# Substitutions in a minibinder against a DUF7674 protein

The starting design is a 74-residue minibinder with three helices, modelled against a DUF7674 domain-containing protein from the Rhizobium/Agrobacterium group.

Target sequence: MSRISINFTTDLAERFEALKAVFSEHLHDNSGEILPHILVSDYLRRAQQCKNEQWVARFFAALETNFSGDYDDELSELLSVSVLEHIDPLNASDRELIQFLGMRMREEHRRIFGI

Starting design: SEEDMEEVKPLAVVVRRVIIRVMPDPDDPEARADLERIIEVLEAAEEKFKDHPEALSKVEVRITFGRELRKKLQ

Co-folded model of the target and the binder:
Amino acid sequence: MSRISINFTTDLAERFEALKAVFSEHLHDNSGEILPHILVSDYLRRAQQCKNEQWVARFFAALETNFSGDYDDELSELLSVSVLEHIDPLNASDRELIQFLGMRMREEHRRIFGI
Amino acid sequence: SEEDMEEVKPLAVVVRRVIIRVMPDPDDPEARADLERIIEVLEAAEEKFKDHPEALSKVEVRITFGRELRKKLQ
């Protein structure tokens, strides 16, 4: 179990008010345990629901700050698998999220989906 | 090697498809069985790619995700 991913996903809920309910529900549903891949995927779904709210751009900027694209960067691997792979370019609602991706995450998203 | 990374790509696609099915419907026994299968395949791939750090990393991150899902289902 990785402390880096646990701390990162916890810090997101501390920073973004809209994510606090997602974090609390996650703890409730998982007996107080943080499961970072599941949690950050749930954060992505919350951002999708709130795509017109101003915090969403800041949320994706925070993800980009922690994304190098290097395979030995644990947060880059977490975000690739649990965020980028869940933004389906064939889904109209998901496509609206692509505009928020920073340069490195957008490049990786294009690589994942062959676009 | 380049061949090792090319072998990882289709595995990543299969894993993504299973995870997408399991997350919204964790009580589907077919989805649960598929989750166990991909974890087994990924664990075998871990040994296969033990000497390729990038391929290994792509396998290990997906094992972690799969194990989170399995734990949540238990």

The binder's third helix makes most of the contact, running from target Tyr71 past Glu77, Val81 and Glu85 to the stretch from Glu33 to Ile38. Its first helix adds Arg16 and Met23. All structures and binding effects here are predicted by computer, not measured in a laboratory.

Each round makes substitutions in the reference, the best binder so far. The reference changes only when a variant surpasses it.

## Round 1: S57A, R62E

Ser57 hydrogen-bonds to the backbone of target Tyr71. Arg62 rests on target Val81 and forms a salt bridge with Glu85. What follows from removing the hydroxyl and reversing the charge?

Result: The variant is far inferior by the score and cannot be placed reliably. Glu62 would face another negative charge, a plausible cause, though the lost hydroxyl may contribute.

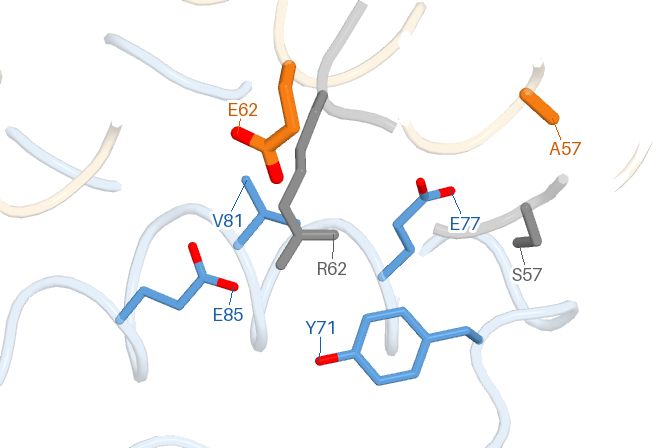
R62E and S57A near target Tyr71, Val81 and Glu85, with old side chains gray, new ones orange and target residues blue. The close-ups each come from a single predicted structure, whose polar contacts are dashed; the description keeps to bonds found in a majority of the models.

## Round 2: R16V, P53F, F65L

Arg16 lies against target Glu85 and Phe113, Pro53 against target Tyr71, and Phe65 against target His37, Val81 and Ser82. How do these hydrophobic replacements fare?

Result: The calculation strongly disfavors them, and the binding position is uncertain. Valine may lack arginine's reach, and leucine may fill the ring's space poorly.

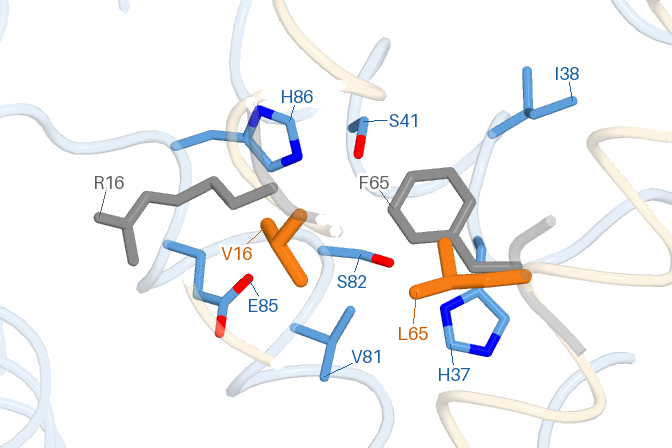
F65L and R16V laid onto the reference pose, near target His37, Val81 and Glu85.

## Round 3: I19F, K58E, E68R

Ile19 grazes target His86, and Lys58 pairs with target Glu77. Glu68 lies along target Leu35 to Ile38, hydrogen-bonding to the backbone of His37 and Ile38. What do a new ring and two charge reversals do?

Result: By the score this is far inferior, with no dependable pose. Arginine probably cannot replace a carboxylate that accepts backbone hydrogen bonds, and Glu58 may repel target Glu77.

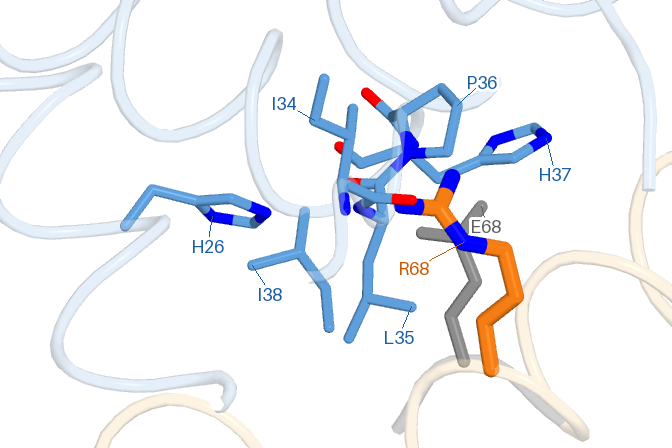
E68R laid onto the reference pose, beside target Leu35, Pro36, His37 and Ile38.

## Round 4: I19Y, T64H, F65I, E68S

Ile19 skims target His86, while Thr64, Phe65 and Glu68 all meet target His37. What happens when they change together?

Result: The combination is heavily disfavored, and its placement is unresolved. Serine is probably too short for Glu68's backbone bonds, but any of the four substitutions could contribute.

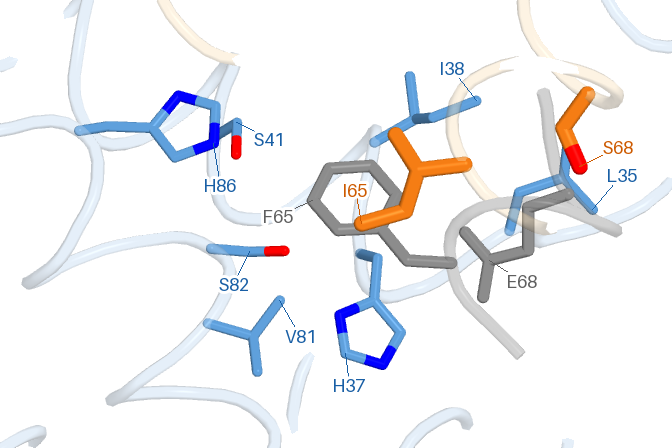
F65I and E68S near target His37, Ile38, Val81 and Ser82.

## Round 5: I19L, R62N, E68V

Ile19 sits at the edge of target His86, Arg62 pairs with target Glu85, and Glu68 grips the target backbone. How does an isoleucine-to-leucine swap fare alongside two neutral replacements?

Result: The score marks it far inferior, and no trustworthy complex emerges. Asparagine cannot form the salt bridge and valine's side chain cannot hydrogen-bond, so both contacts are presumably lost.

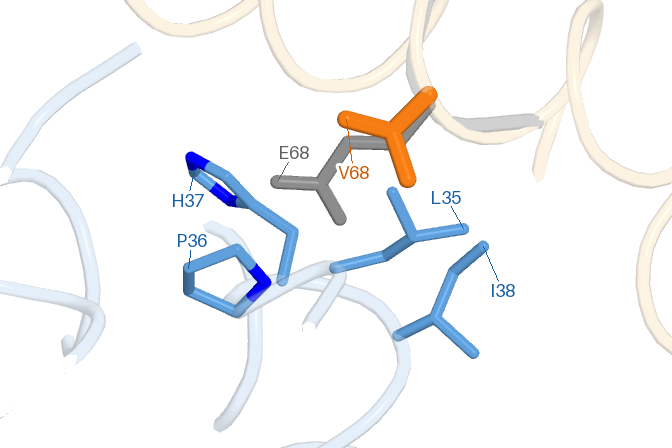
E68V laid onto the reference pose, beside target Leu35 to Ile38.

## Round 6: R16I, T64S

Arg16 contacts target Glu85 and Phe113, and Thr64 contacts target His37. What is the effect of trimming both?

Result: The pair is strongly disfavored. Ile16 keeps target Glu85 but loses Phe113, while Ser64 only brushes target Met1 and His37. Losing arginine's length and charge is a plausible cause, though neither substitution is isolated.

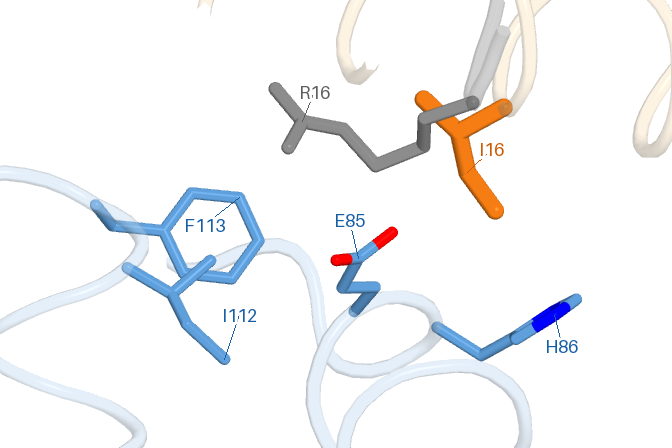
R16I near target Glu85, Ile112 and Phe113.

## Round 7: K9E, V15A, M23F, A44I

Met23 touches target Ser41, while Lys9, Val15 and Ala44 make no lasting contact. How does a ring at 23 fare with these other changes?

Result: The variant is inferior by the score. Phe23 meets target Ile38, Ser41 and His86, and the other new residues stay clear. Glu68 gains a hydrogen bond to target His37, while Lys58 stops resting on target Glu77. These contacts do not clearly explain the decline.

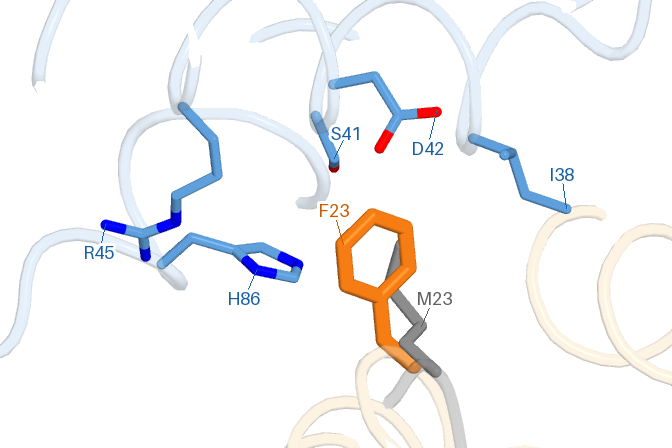
M23F among target Ile38, Ser41, Asp42 and His86.

## Round 8: I20Y, S57G, K58N, E68L

Ile20 just reaches target His86. Ser57 bonds to target Tyr71, Lys58 to target Glu77, and Glu68 to the backbone of target His37 and Ile38. What comes of replacing all four?

Result: The calculation disfavors this by a wide margin and settles on no reliable pose. Leucine cannot make Glu68's hydrogen bonds, and glycine may also loosen the helix.

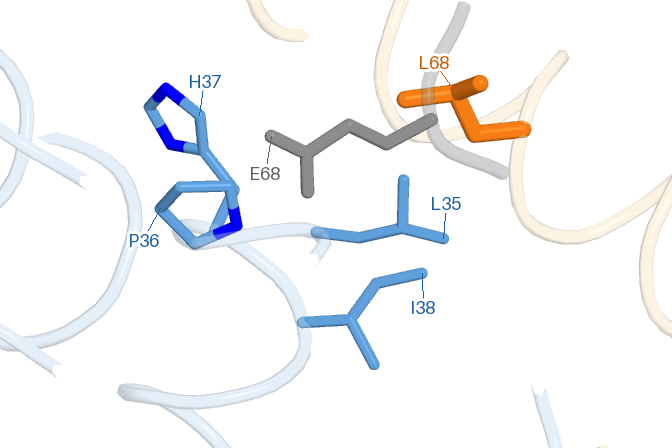
E68L beside target Leu35, Pro36, His37 and Ile38.

## Round 9: R16Q, R62I

Both arginines contact target Glu85, with Arg16 also touching target Phe113 and Arg62 touching target Val81. How do uncharged residues compare?

Result: They are far inferior by the score, and the docking is doubtful. The acidic Glu85 probably needs a positive partner, and neither replacement supplies one.

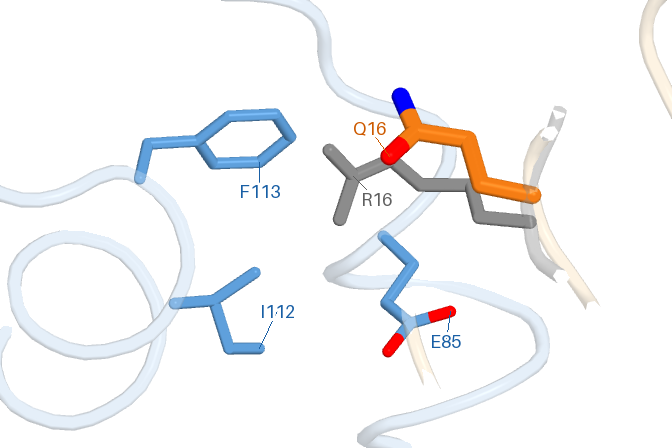
R16Q laid onto the reference pose, near target Glu85, Ile112 and Phe113.

## Round 10: R16K, E54Q, F65Y

Arg16 meets target Glu85 and Phe113, Glu54 meets target Tyr71, and Phe65 lies among target His37, Val81 and Ser82. What do three conservative substitutions do?

Result: Together they are strongly disfavored. Tyr65 keeps the ring contacts and adds hydrogen bonds to target Ser41 and His86, and Gln54 stays on target Tyr71. Lys16 bonds to the backbone of target Glu85 but leaves Phe113, and Arg62 slips off target Val81. Those losses may outweigh the new bonds.

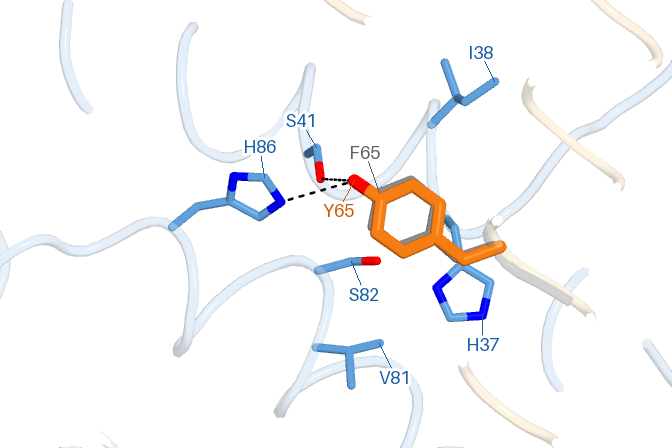
F65Y among target His37, Ser41, Val81 and His86.

## Round 11: R16K, R62F, K72N

Arg16 and Arg62 share target Glu85, and Lys72 leans on target Ile38. How do lysine, phenylalanine and asparagine serve in their places?

Result: The score finds them far inferior, with no credible placement. Phenylalanine cannot form the salt bridge, and lysine may again be an incomplete stand-in for Arg16.

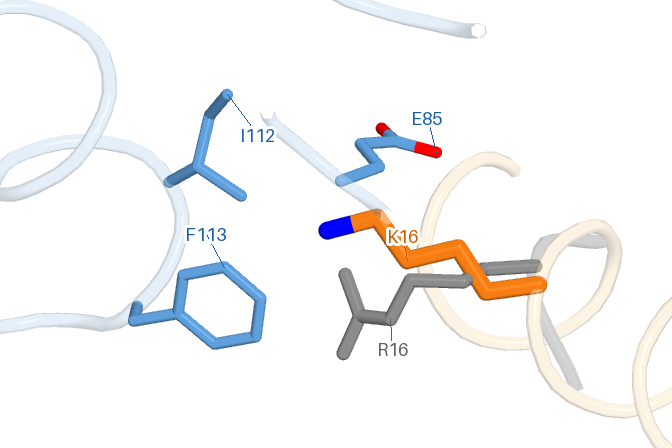
R16K laid onto the reference pose, near target Glu85 and Phe113.

## Round 12: I20V, M23Y, K58M

Ile20 grazes target His86, Met23 touches target Ser41, and Lys58 forms a salt bridge with target Glu77. What follows from this mix of size and charge changes?

Result: The calculation favors the variant, which becomes the reference. Tyr23 lies against target Ser41, Asp42 and His86, hydrogen-bonding to the backbone of the first two and to the Asp42 side chain. Val20 settles on target His86, and Phe65 gains target Ile38 and His86. Met58 hardly reaches target Glu77, so that salt bridge is dispensable here. Tyr23's hydroxyl, absent from the Phe23 of round 7, may explain the gain, though the accompanying substitutions differ.

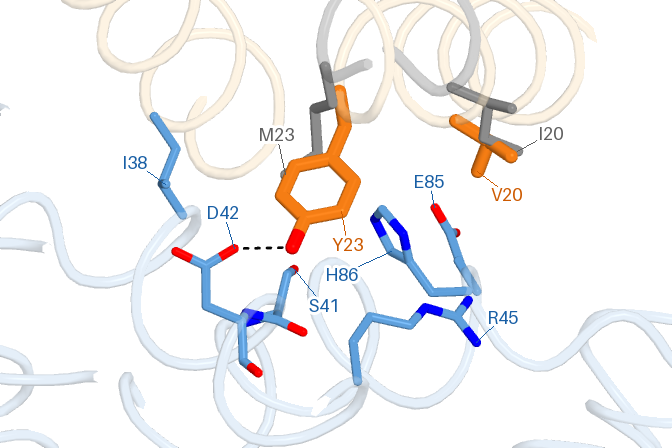
M23Y and I20V near target Ser41, Asp42 and His86.

## Round 13: P53K, R62N, K71P, K72F

Pro53 touches target Tyr71, and Arg62 pairs with target Glu85. Lys71 pairs with target Glu33, and Lys72 touches target Ile38. What does changing all four do?

Result: The variant is far inferior to the new reference by the score, and its pose is unreliable. Arg62's salt bridge is again removed, and proline may distort the end of the helix.

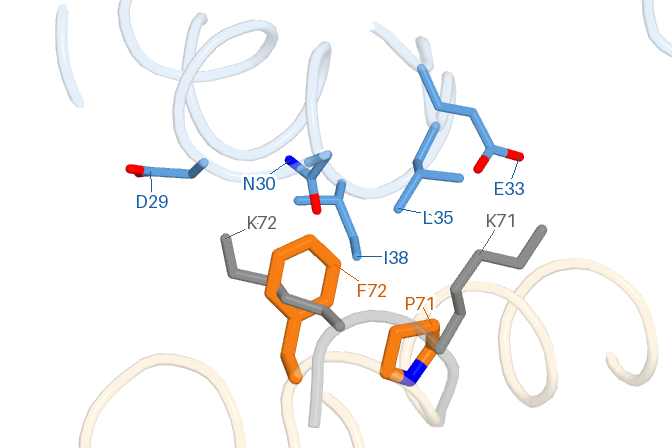
K72F and K71P laid onto the reference pose, near target Glu33, Leu35 and Ile38.

## Round 14: T64S, F65Y

Thr64 touches target His37, and Phe65 now contacts target His37, Ile38, Val81, Ser82 and His86. How do these previously tried substitutions fare as a pair?

Result: The pair is superior by the score and is carried forward. Ser64 hydrogen-bonds to target His37. Tyr65 keeps every ring contact and bonds to target Ser41 and His86, suggesting that a hydroxyl suits this partly polar site. In rounds 6 and 10 each came with a change to Arg16, which may have masked a benefit, although the reference has also changed since.

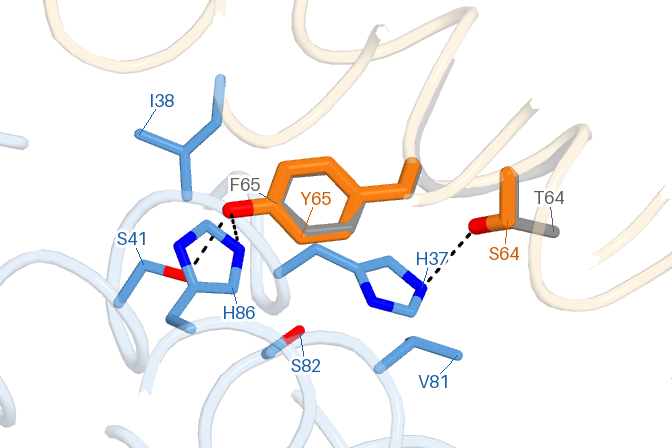
F65Y and T64S near target His37, Ser41 and His86.

## Round 15: E3R, P24N, I39L, K71Y

Glu3, Pro24 and Ile39 have no persistent target contact, while Lys71 forms a salt bridge with target Glu33. What happens when all four are replaced?

Result: This set is favored and becomes the reference. The binder's Tyr71 rests on target Leu35, and the other new residues remain off the interface. Glu68 gains a hydrogen bond to target His37 as Ser64 loses its own. Tyr23 stops leaning on target Asp42 but keeps its hydrogen bonds. Covering the hydrophobic leucine may help, though the other substitutions could act through the fold.

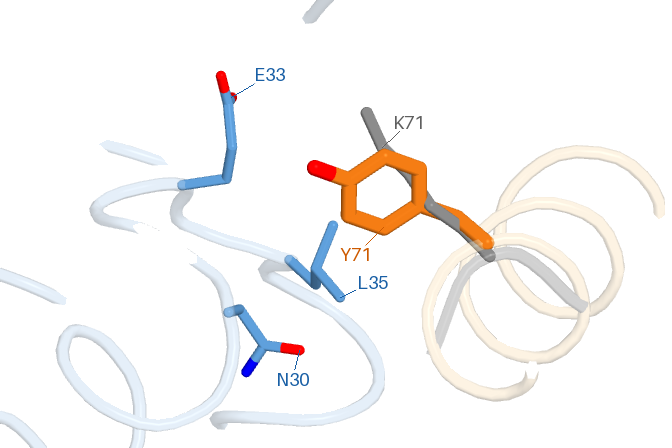
K71Y near target Asn30, Glu33 and Leu35.

## Round 16: R16Y, S57D, E68Q

Arg16 contacts target Glu85 and Phe113, Ser57 bonds to target Tyr71, and Glu68 bonds to target His37 and Ile38. How do a ring, an acid and an amide compare?

Result: The calculation strongly disfavors them, and the binder adopts a different pose. Tyr16 meets target His37, Asp57 has no stable contact, and Gln68 only skims target Glu33 and Leu35. Altering three separate anchors probably dislodges the original arrangement.

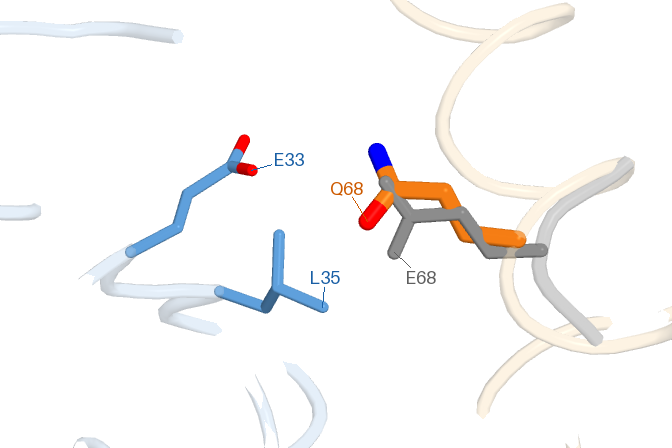
E68Q near target Glu33 and Leu35, with the reference binder laid onto the new pose.

## The final design

The best design is that of round 15, far superior to the start by the score and with a confidently predicted interface. It carries E3R, I20V, M23Y, P24N, I39L, K58M, T64S, F65Y and K71Y.

Final design: SERDMEEVKPLAVVVRRVIVRVYNDPDDPEARADLERILEVLEAAEEKFKDHPEALSMVEVRISYGRELRYKLQ

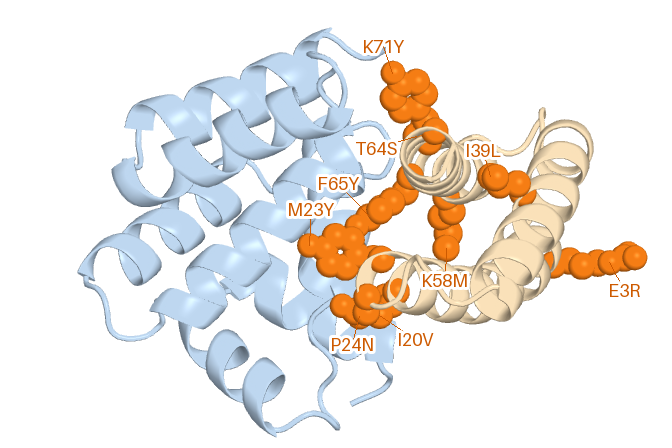
The final complex, with the target pale blue, the binder pale orange and substituted side chains as orange spheres.

## What this target wants

The predictions favor keeping Glu68 against the backbone of target His37 and Ile38, arginines at 16 and 62 beside target Glu85, and Ser57 at target Tyr71. Every variant altering one of these is strongly disfavored, even with lysine at 16 or glutamine at 68, though none changes that position alone.

Around target Ser41, Asp42 and His86, the favored designs use tyrosines at 23 and 65, combining ring contact with hydrogen bonding, with a compact valine at 20. Hydrophobic contact completes the modelled interface: Val61 on target Val81, Leu69 on target Ile38, and the binder's Tyr71 on target Leu35. The salt bridges from 58 and 71 appear expendable.

The predictions argue against removing the positive charges near target Glu85, replacing the carboxylate at 68, or giving up the ring at 65.